# Variants of a minibinder against CD40

The target is tumor necrosis factor receptor superfamily member 5 (CD40).

Target sequence: MVLLPLRCVFWGSLLTAVHPERTACREKQYLINSQCCNLCPPGEKLVNDCTKITETECTRCKEGEFLGTWNTERHCHQHKYCDPNLGLRVQREGTSETDTICTCDEGLHCTNYACESCTLHSLCLPGLGVRQIGRCLMTEPPRRPRILGF

Starting binder sequence: GLIEQVEALIEFLYEQVEPEMNEVRARGKRMKESGNYSEEDQAIIRELMRQIRAKEREIRILKAWLAAQ

Predicted complex (target, then binder):
Amino acid sequence: MVLLPLRCVFWGSLLTAVHPERTACREKQYLINSQCCNLCPPGEKLVNDCTKITETECTRCKEGEFLGTWNTERHCHQHKYCDPNLGLRVQREGTSETDTICTCDEGLHCTNYACESCTLHSLCLPGLGVRQIGRCLMTEPPRRPRILGF
Amino acid sequence: GLIEQVEALIEFLYEQVEPEMNEVRARGKRMKESGNYSEEDQAIIRELMRQIRAKEREIRILKAWLAAQ
Repeated sequence: MVLLPLRCVFWGSLLTAVHPERTACREKQYLINSQCCNLCPPGEKLVNDCTKITETECTRCKEGEFLGTWNTERHCHQHKYCDPNLGLRVQREGTSETDTICTCDEGLHCTNYACESCTLHSLCLPGLGVRQIGRCLMTEPPRRPRILGF
Repeated sequence: GLIEQVEALIEFLYEQVEPEMNEVRARGKRMKESGNYSEEDQAIIRELMRQIRAKEREIRILKAWLAAQ
């Protein structure tokens, strides 16, 4: 009788002693003050961490701001400004959950994938190398150069 | 300590960015509504956006440092 209760207690204590500190939180939660709090959803920023008796407090991003992920951010990110002086225009207006997408005005092409500025000429593919402007393909995958035979 | 100082700097940078971006949007809205696209307003927006982007870059660097601690 006594031996069986003692073995159960010891086994239970061993299981308690292997208590992992890293397991605390479920998906879309974060650990703070030895407690799991829910993340704020996309489009909302963190105001207050949860407590034993209150849930995580989140609030919506203001107009012109966004957060794209489940998060613990205390500040929303500002939407991109599509600067017309750089040849940019708004392709898609941002939301509280997504950034603004800029694109180039007619006749211009993005200088990179993020379309941070515009140029009159398409970017050359890396495999075409270091040739001067006018040797690059404008809008389609590269074709074999007629003159150079590369 | 240093962690708290970096956290305070991040907060300070965010506090500076917000009014700058509000001014950009206010000037942009006024230009669109009036149809008057003055060079003065556009130059001010360009400079404000340059300052905002610099602060946002700095925030990213500081947050990356915090995450490594």

Every structure and every change in binding here comes from prediction, not measurement.

## The helix faces opposite target Y81 and Q78

The first mutant combines V17Y and V24L on helix 1 with M49W on helix 2. Binder V17 grazes target Q78, V24 grazes target Y81, and M49 rests against that same ring. This variant's predicted affinity falls far below that of the starting binder, which remains the parent sequence. No reliable bound structure emerges. The larger side chains may crowd the interface, but their effects cannot be separated.

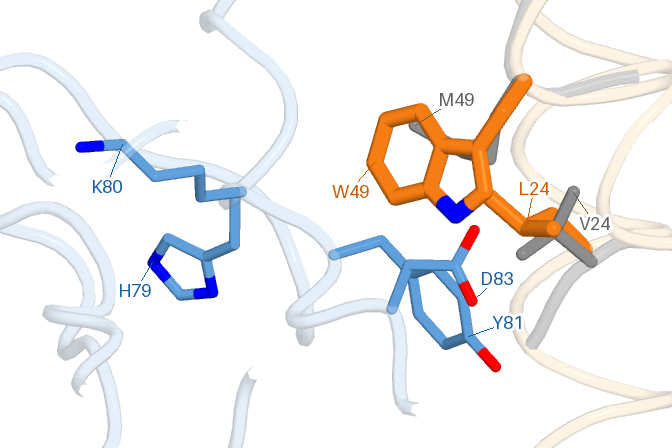
M49W and V24L are overlaid on the parent pose, with old side chains gray, new ones orange, and target H79, K80, Y81 and D83 blue. Throughout, dashed lines are the polar contacts of just the one model drawn; the text follows the consensus of the predictions, so the two can differ.

I45V shortens a helix 2 side chain that lies against target Y81. Judged against the parent sequence, the swap confers greatly diminished binding in the prediction. Its placement on the target is uncertain. Valine has one carbon fewer than isoleucine, so this particular parent may have little packing to spare.

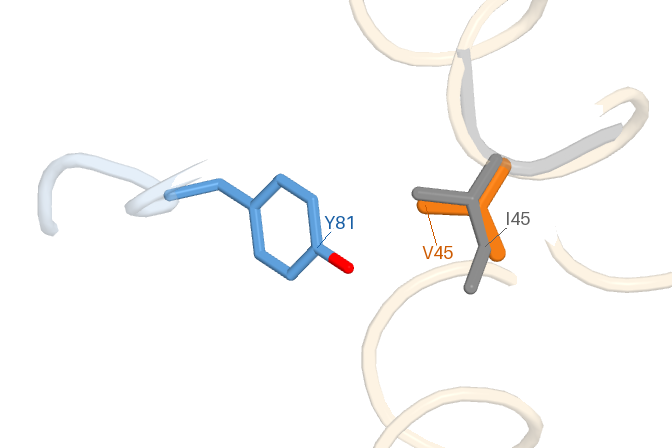
I45V is overlaid on the parent pose beside target Y81.

E56H replaces a helix 2 glutamate that only brushes target Q78. With E56H, the modelled binder appears to bind much less tightly and finds no dependable position. So faint an original contact does not explain the loss.

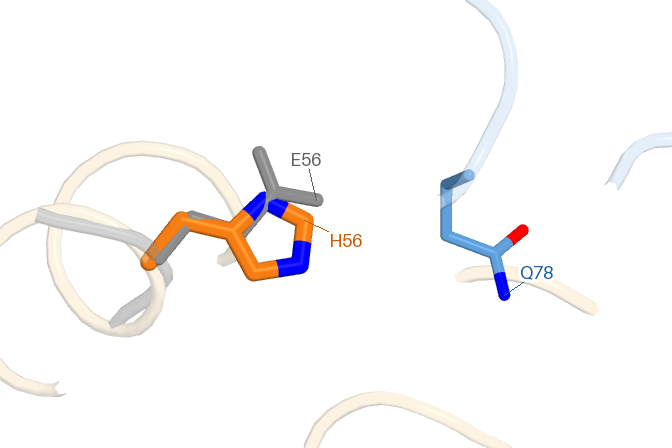
E56H is superimposed on the parent pose near target Q78.

## Helix 1 along the target's H75 and G64 loops

Y14Q exchanges the helix 1 tyrosine that leans on target H75 for glutamine. The variant's computed affinity drops sharply, and its contacts cannot be assigned. Glutamine can form hydrogen bonds, but it probably cannot replace the broad ring surface that tyrosine offers a histidine.

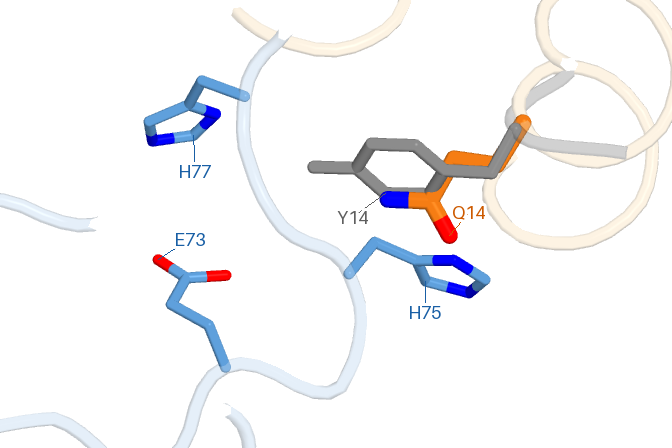
Y14Q is shown in the parent pose with target E73, H75 and H77.

The next mutant carries E11H, R25N and R46H. On helix 1, E11 hydrogen-bonds to target H75, and R25 to target Q78 and the G64 backbone. On helix 2, R46 skims target D83 and N85. Relative to the parent sequence, the swaps confer far weaker predicted binding, without a trustworthy complex. Asparagine is plausibly too short to bridge arginine's partners, although the other swaps may contribute.

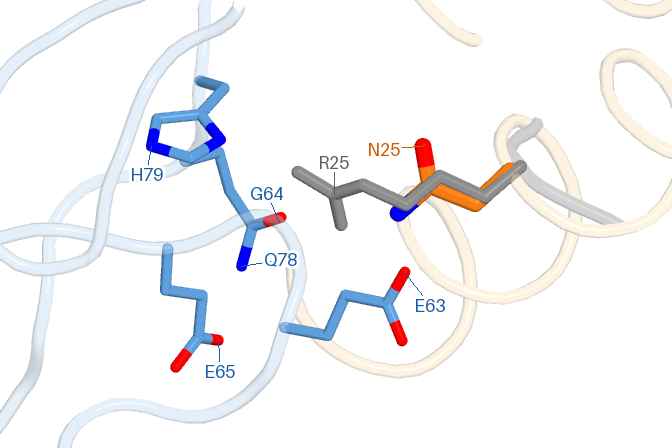
R25N is overlaid on the parent pose near target G64, E65, Q78 and H79.

Y14S, M21L and M49F alter binder residues that sit against target H75, Q78 and Y81, respectively. With these swaps, the binder is predicted to hold the target much less tightly, and its orientation is unresolved. Losing the tyrosine ring could be responsible, as could trading flexible methionines for branched or rigid shapes.

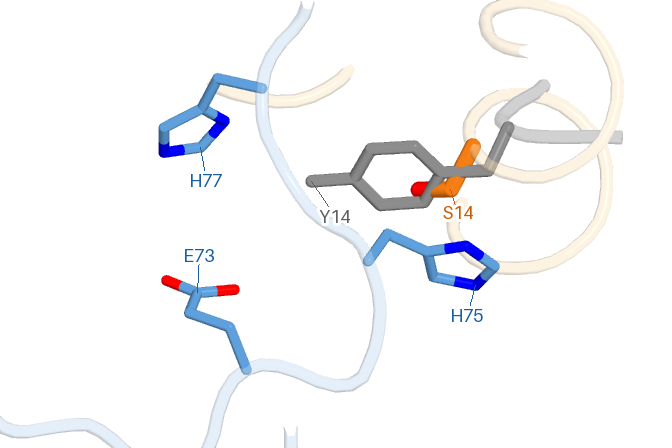
Y14S is superimposed on the parent pose beside target E73, H75 and H77.

E18L, R25E and E56K each change a charge. Binder E18, on helix 1, forms a salt bridge with target K62 while lying near the like-charged target E65. R25 bonds to target G64 and Q78, and E56 just reaches Q78. The variant's expected affinity decreases steeply, with no clear binding mode. Glutamate cannot donate hydrogen bonds as arginine does, which is one possible cause among the three swaps.

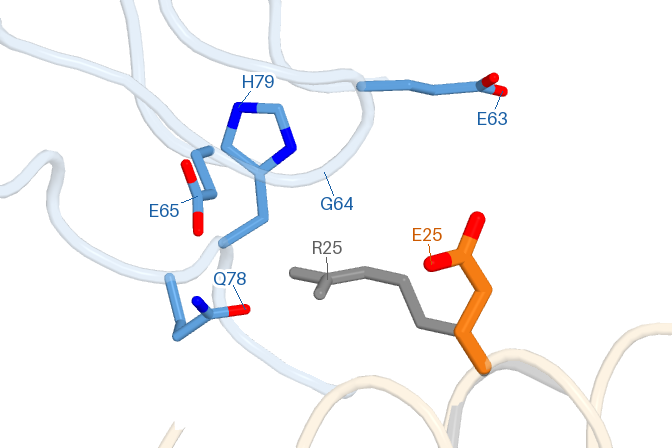
R25E is shown in the parent pose with target E63, G64, E65 and Q78.

R25A alone cuts the binder's link to target G64 and Q78 back to a methyl group. Compared with the parent sequence, it confers severely diminished computed binding, and no convincing complex forms. This single swap suggests that arginine's long reach and hydrogen bonds help anchor helix 1 across two stretches of target loop.

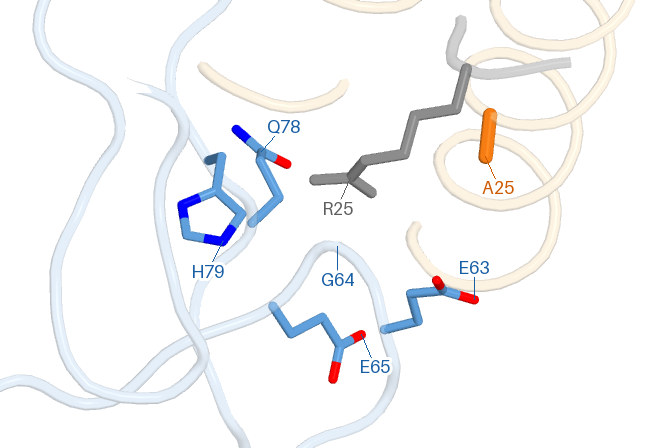
R25A is shown with target E63, G64, E65, Q78 and H79.

Y14N puts a short amide where the binder's tyrosine meets target H75. With Y14N, the modelled binder appears to bind far more loosely, leaving its contacts unknown. Glutamine and asparagine now give the same result, supporting the idea that this site needs ring packing more than a polar group.

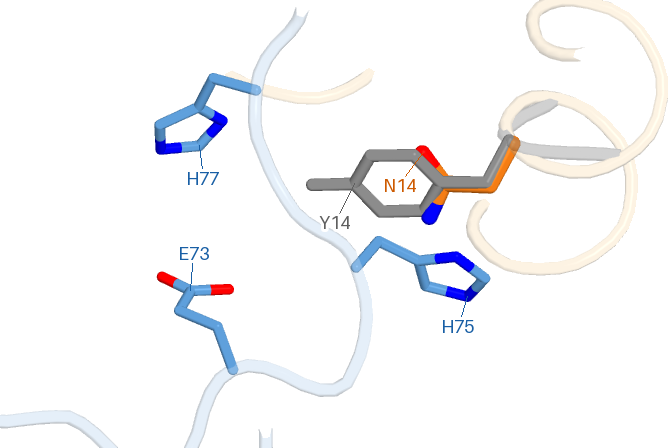
Y14N is overlaid on the parent pose near target E73, H75 and H77.

## Across the interface, from target Y81 to K62 and E65

V24N, R25A and M49W change the binder's light touch on target Y81, its bonds to G64 and Q78, and its firmer Y81 contact, respectively. The variant's predicted affinity is greatly reduced, and its bound geometry is unreliable. R25A already causes a large loss alone, so little can be inferred about the other two.

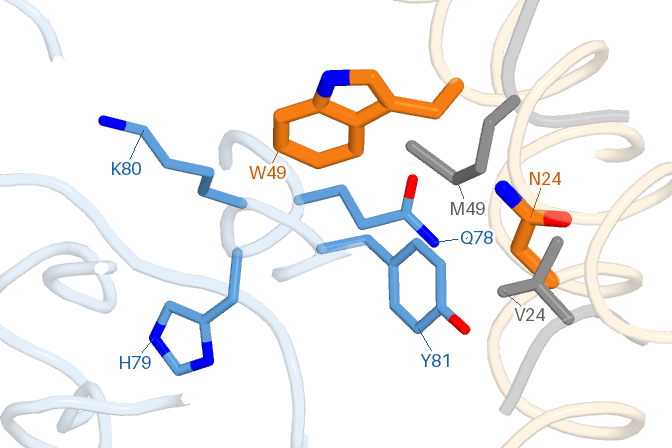
M49W and V24N are shown with target Q78, H79, K80 and Y81.

E18R, I45V and I61E come together. Binder E18 lies near target K62 and E65, I45 meets target Y81, and I61, on helix 2, has no lasting target contact. Judged against the parent sequence, the combination confers greatly improved predicted binding. All three swaps carry forward into the new parent.

R18 forms a salt bridge with target E65 and lies along target K62, despite the nearby positive charges of target K62 and K45. V45 only grazes target Y81, D83 and N85, while E61 makes no steady contact. Turning repulsion from E65 into attraction is a plausible explanation, though E18R is not isolated. The earlier cost of I45V seems either outweighed or absent in this setting.

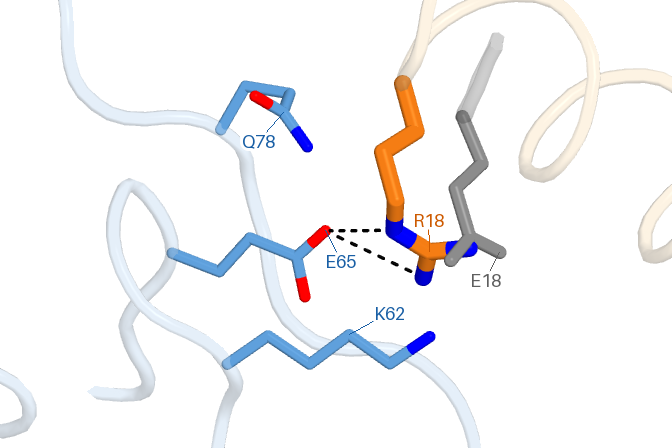
E18R is shown with target K62, E65 and Q78.

Y14H, M21Y and R25K all fall on helix 1. Y14 contacts target H75 and M21 contacts target Q78. In this parent, R25 rests on target G64 and hydrogen-bonds to Q78 and the backbones of G64 and H79. With these swaps, the binder is expected to bind much less tightly, and it cannot be placed with confidence. Lysine keeps the charge but lacks arginine's spread of hydrogen-bond donors, which may matter alongside the smaller ring at 14 and added bulk at 21.

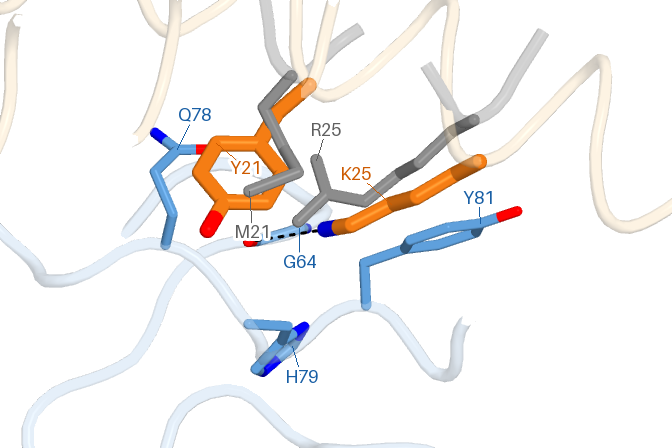
R25K and M21Y appear beside target G64, Q78, H79 and Y81.

E47Q neutralizes a helix 2 residue with no persistent partner on the target. The variant's computed affinity is roughly maintained, and the parent keeps E47. Q47 also stays out of steady contact, so charge here probably matters little.

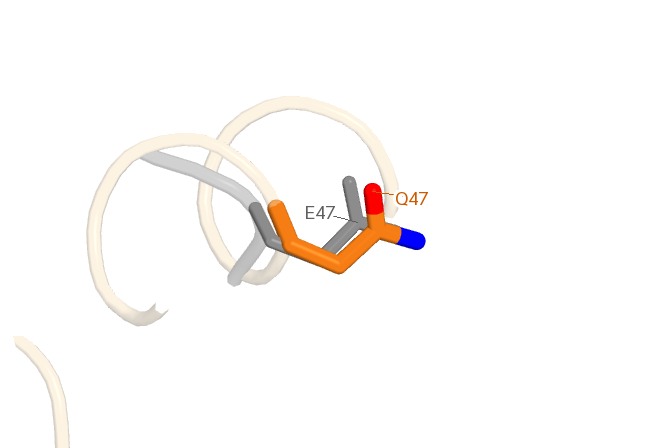
E47Q is shown with no target residue close enough to draw.

E11D, R18Q and M21R change three helix 1 contacts. E11 now simply rests against target H75, R18 pairs with target E65 beside K62, and M21 lies on target Q78. Against the parent sequence, this set confers much poorer predicted binding, with no well-defined complex. Removing the salt bridge or placing a charge at a packing site could each be costly, but no individual swap can be blamed.

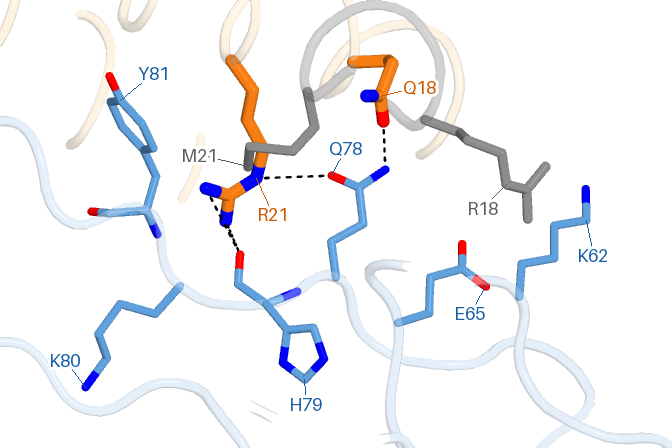
R18Q and M21R are shown near target K62, E65, Q78 and Y81.

## The ends of the interface, at target N85 and H75

Q42N shortens a helix 2 amide that sits against target N85. With Q42N, the modelled binder appears to bind about as tightly, and the swap is not kept. N42 preserves the contact and adds a hydrogen bond to N85, while binder V45 settles onto target Y81. The added contacts bring no clear benefit, perhaps because the new bond merely replaces one with water.

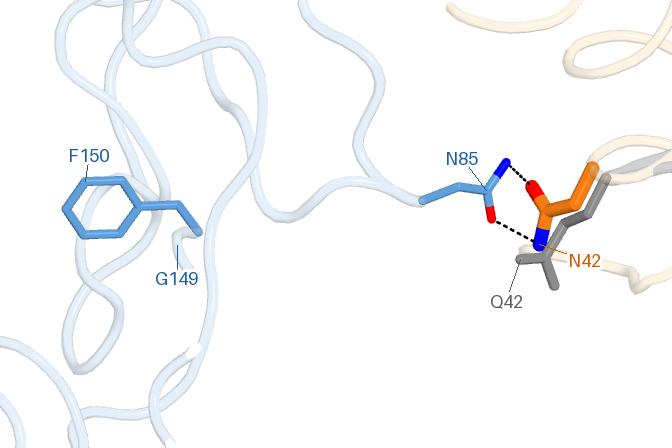
Q42N is shown with target N85, G149 and F150.

E11D, now by itself, shortens the binder's acidic side chain next to target H75. The variant's predicted affinity increases, and D11 joins the parent sequence. Aspartate keeps the packing against H75 and also hydrogen-bonds to it. The shorter, less flexible chain probably holds its carboxylate in a better position. The earlier loss with E11D, R18Q and M21R therefore likely traces to one or both of the latter swaps.

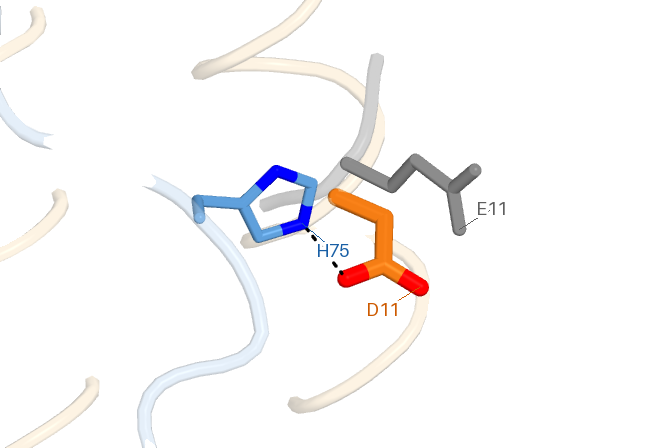
E11D is shown beside target H75.

## The middle of the interface, around target Q78

L2E, Q16N and M21F all lie on helix 1. L2 and Q16 have no stable target contacts, whereas M21 presses against target Q78. Judged against the parent sequence, the swaps confer strongly diminished computed binding. F21 still meets Q78, and E2 and N16 remain without steady partners, so the contacts do not explain the drop. A rigid ring may fit less well, or asparagine may weaken the helix.

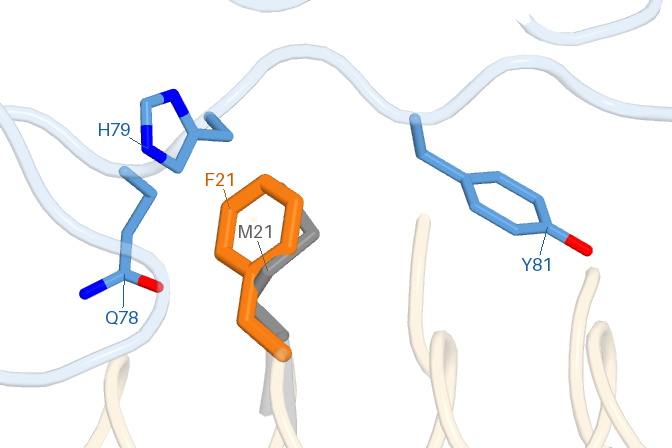
M21F is shown with target Q78, H79 and Y81.

Another mutant combines R18E, V24L and E56I. Binder R18 pairs with target E65 and lies along K62, V24 now sits against target Y81, and E56 brushes target Q78. With these swaps, the binder is predicted to bind far less tightly, and no credible arrangement emerges. Glutamate at 18 would presumably face repulsion from E65 again, though the other two swaps could also matter.

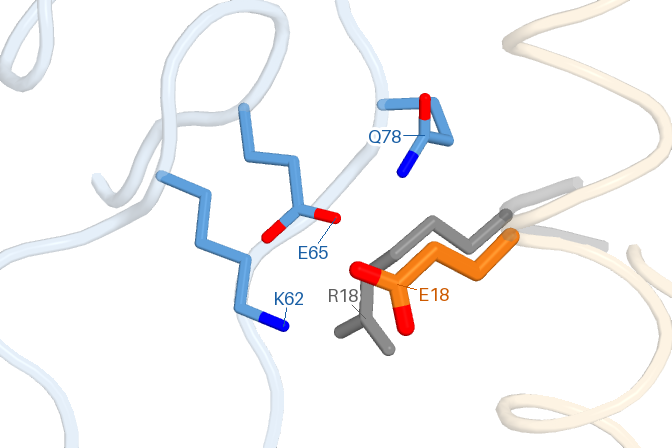
R18E is overlaid on the parent pose near target K62, E65 and Q78.

## The whole interface

The best design carries E11D, E18R, I45V and I61E. It has a confidently modelled interface and is predicted to bind far better than the starting binder.

Final binder sequence: GLIEQVEALIDFLYEQVRPEMNEVRARGKRMKESGNYSEEDQAIVRELMRQIRAKEREIRELKAWLAAQ

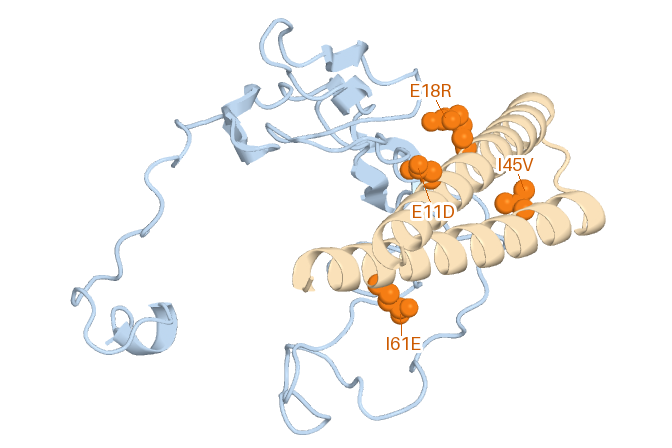
The final complex shows the target in pale blue and the binder in pale orange, with side chains that differ from the start as orange spheres.

The predictions favor a binder that meets this mostly loop-built site with well-placed polar groups and closely fitted packing. On helix 1, they favor aspartate at 11 and tyrosine at 14, both against target H75, and arginine at 25 to reach target Q78 and the G64 and H79 backbones. Single swaps support each of these choices. Arginine at 18, paired with target E65, also appears favored, although that evidence comes only from combined swaps.

In the best model, binder M21 lies against target Q78, and the moderately sized hydrophobic residues V24, V45 and M49 gather around target Y81. Binder Y37, in the connecting loop, rests on target P84, and binder K63 forms a salt bridge with target E73, though neither is varied here. Either amide serves at binder position 42 beside target N85, and position 47 tolerates losing its charge.

The predictions argue against small polar residues at binder position 14, truncation of R25 and histidine at 56. Valine at 45 depends on context, since it is harmful alone in the starting binder yet present in the best design. Every mutant with an aromatic residue at 21 or 49 also fares much worse, always alongside other swaps, so methionine is the better-supported choice at both.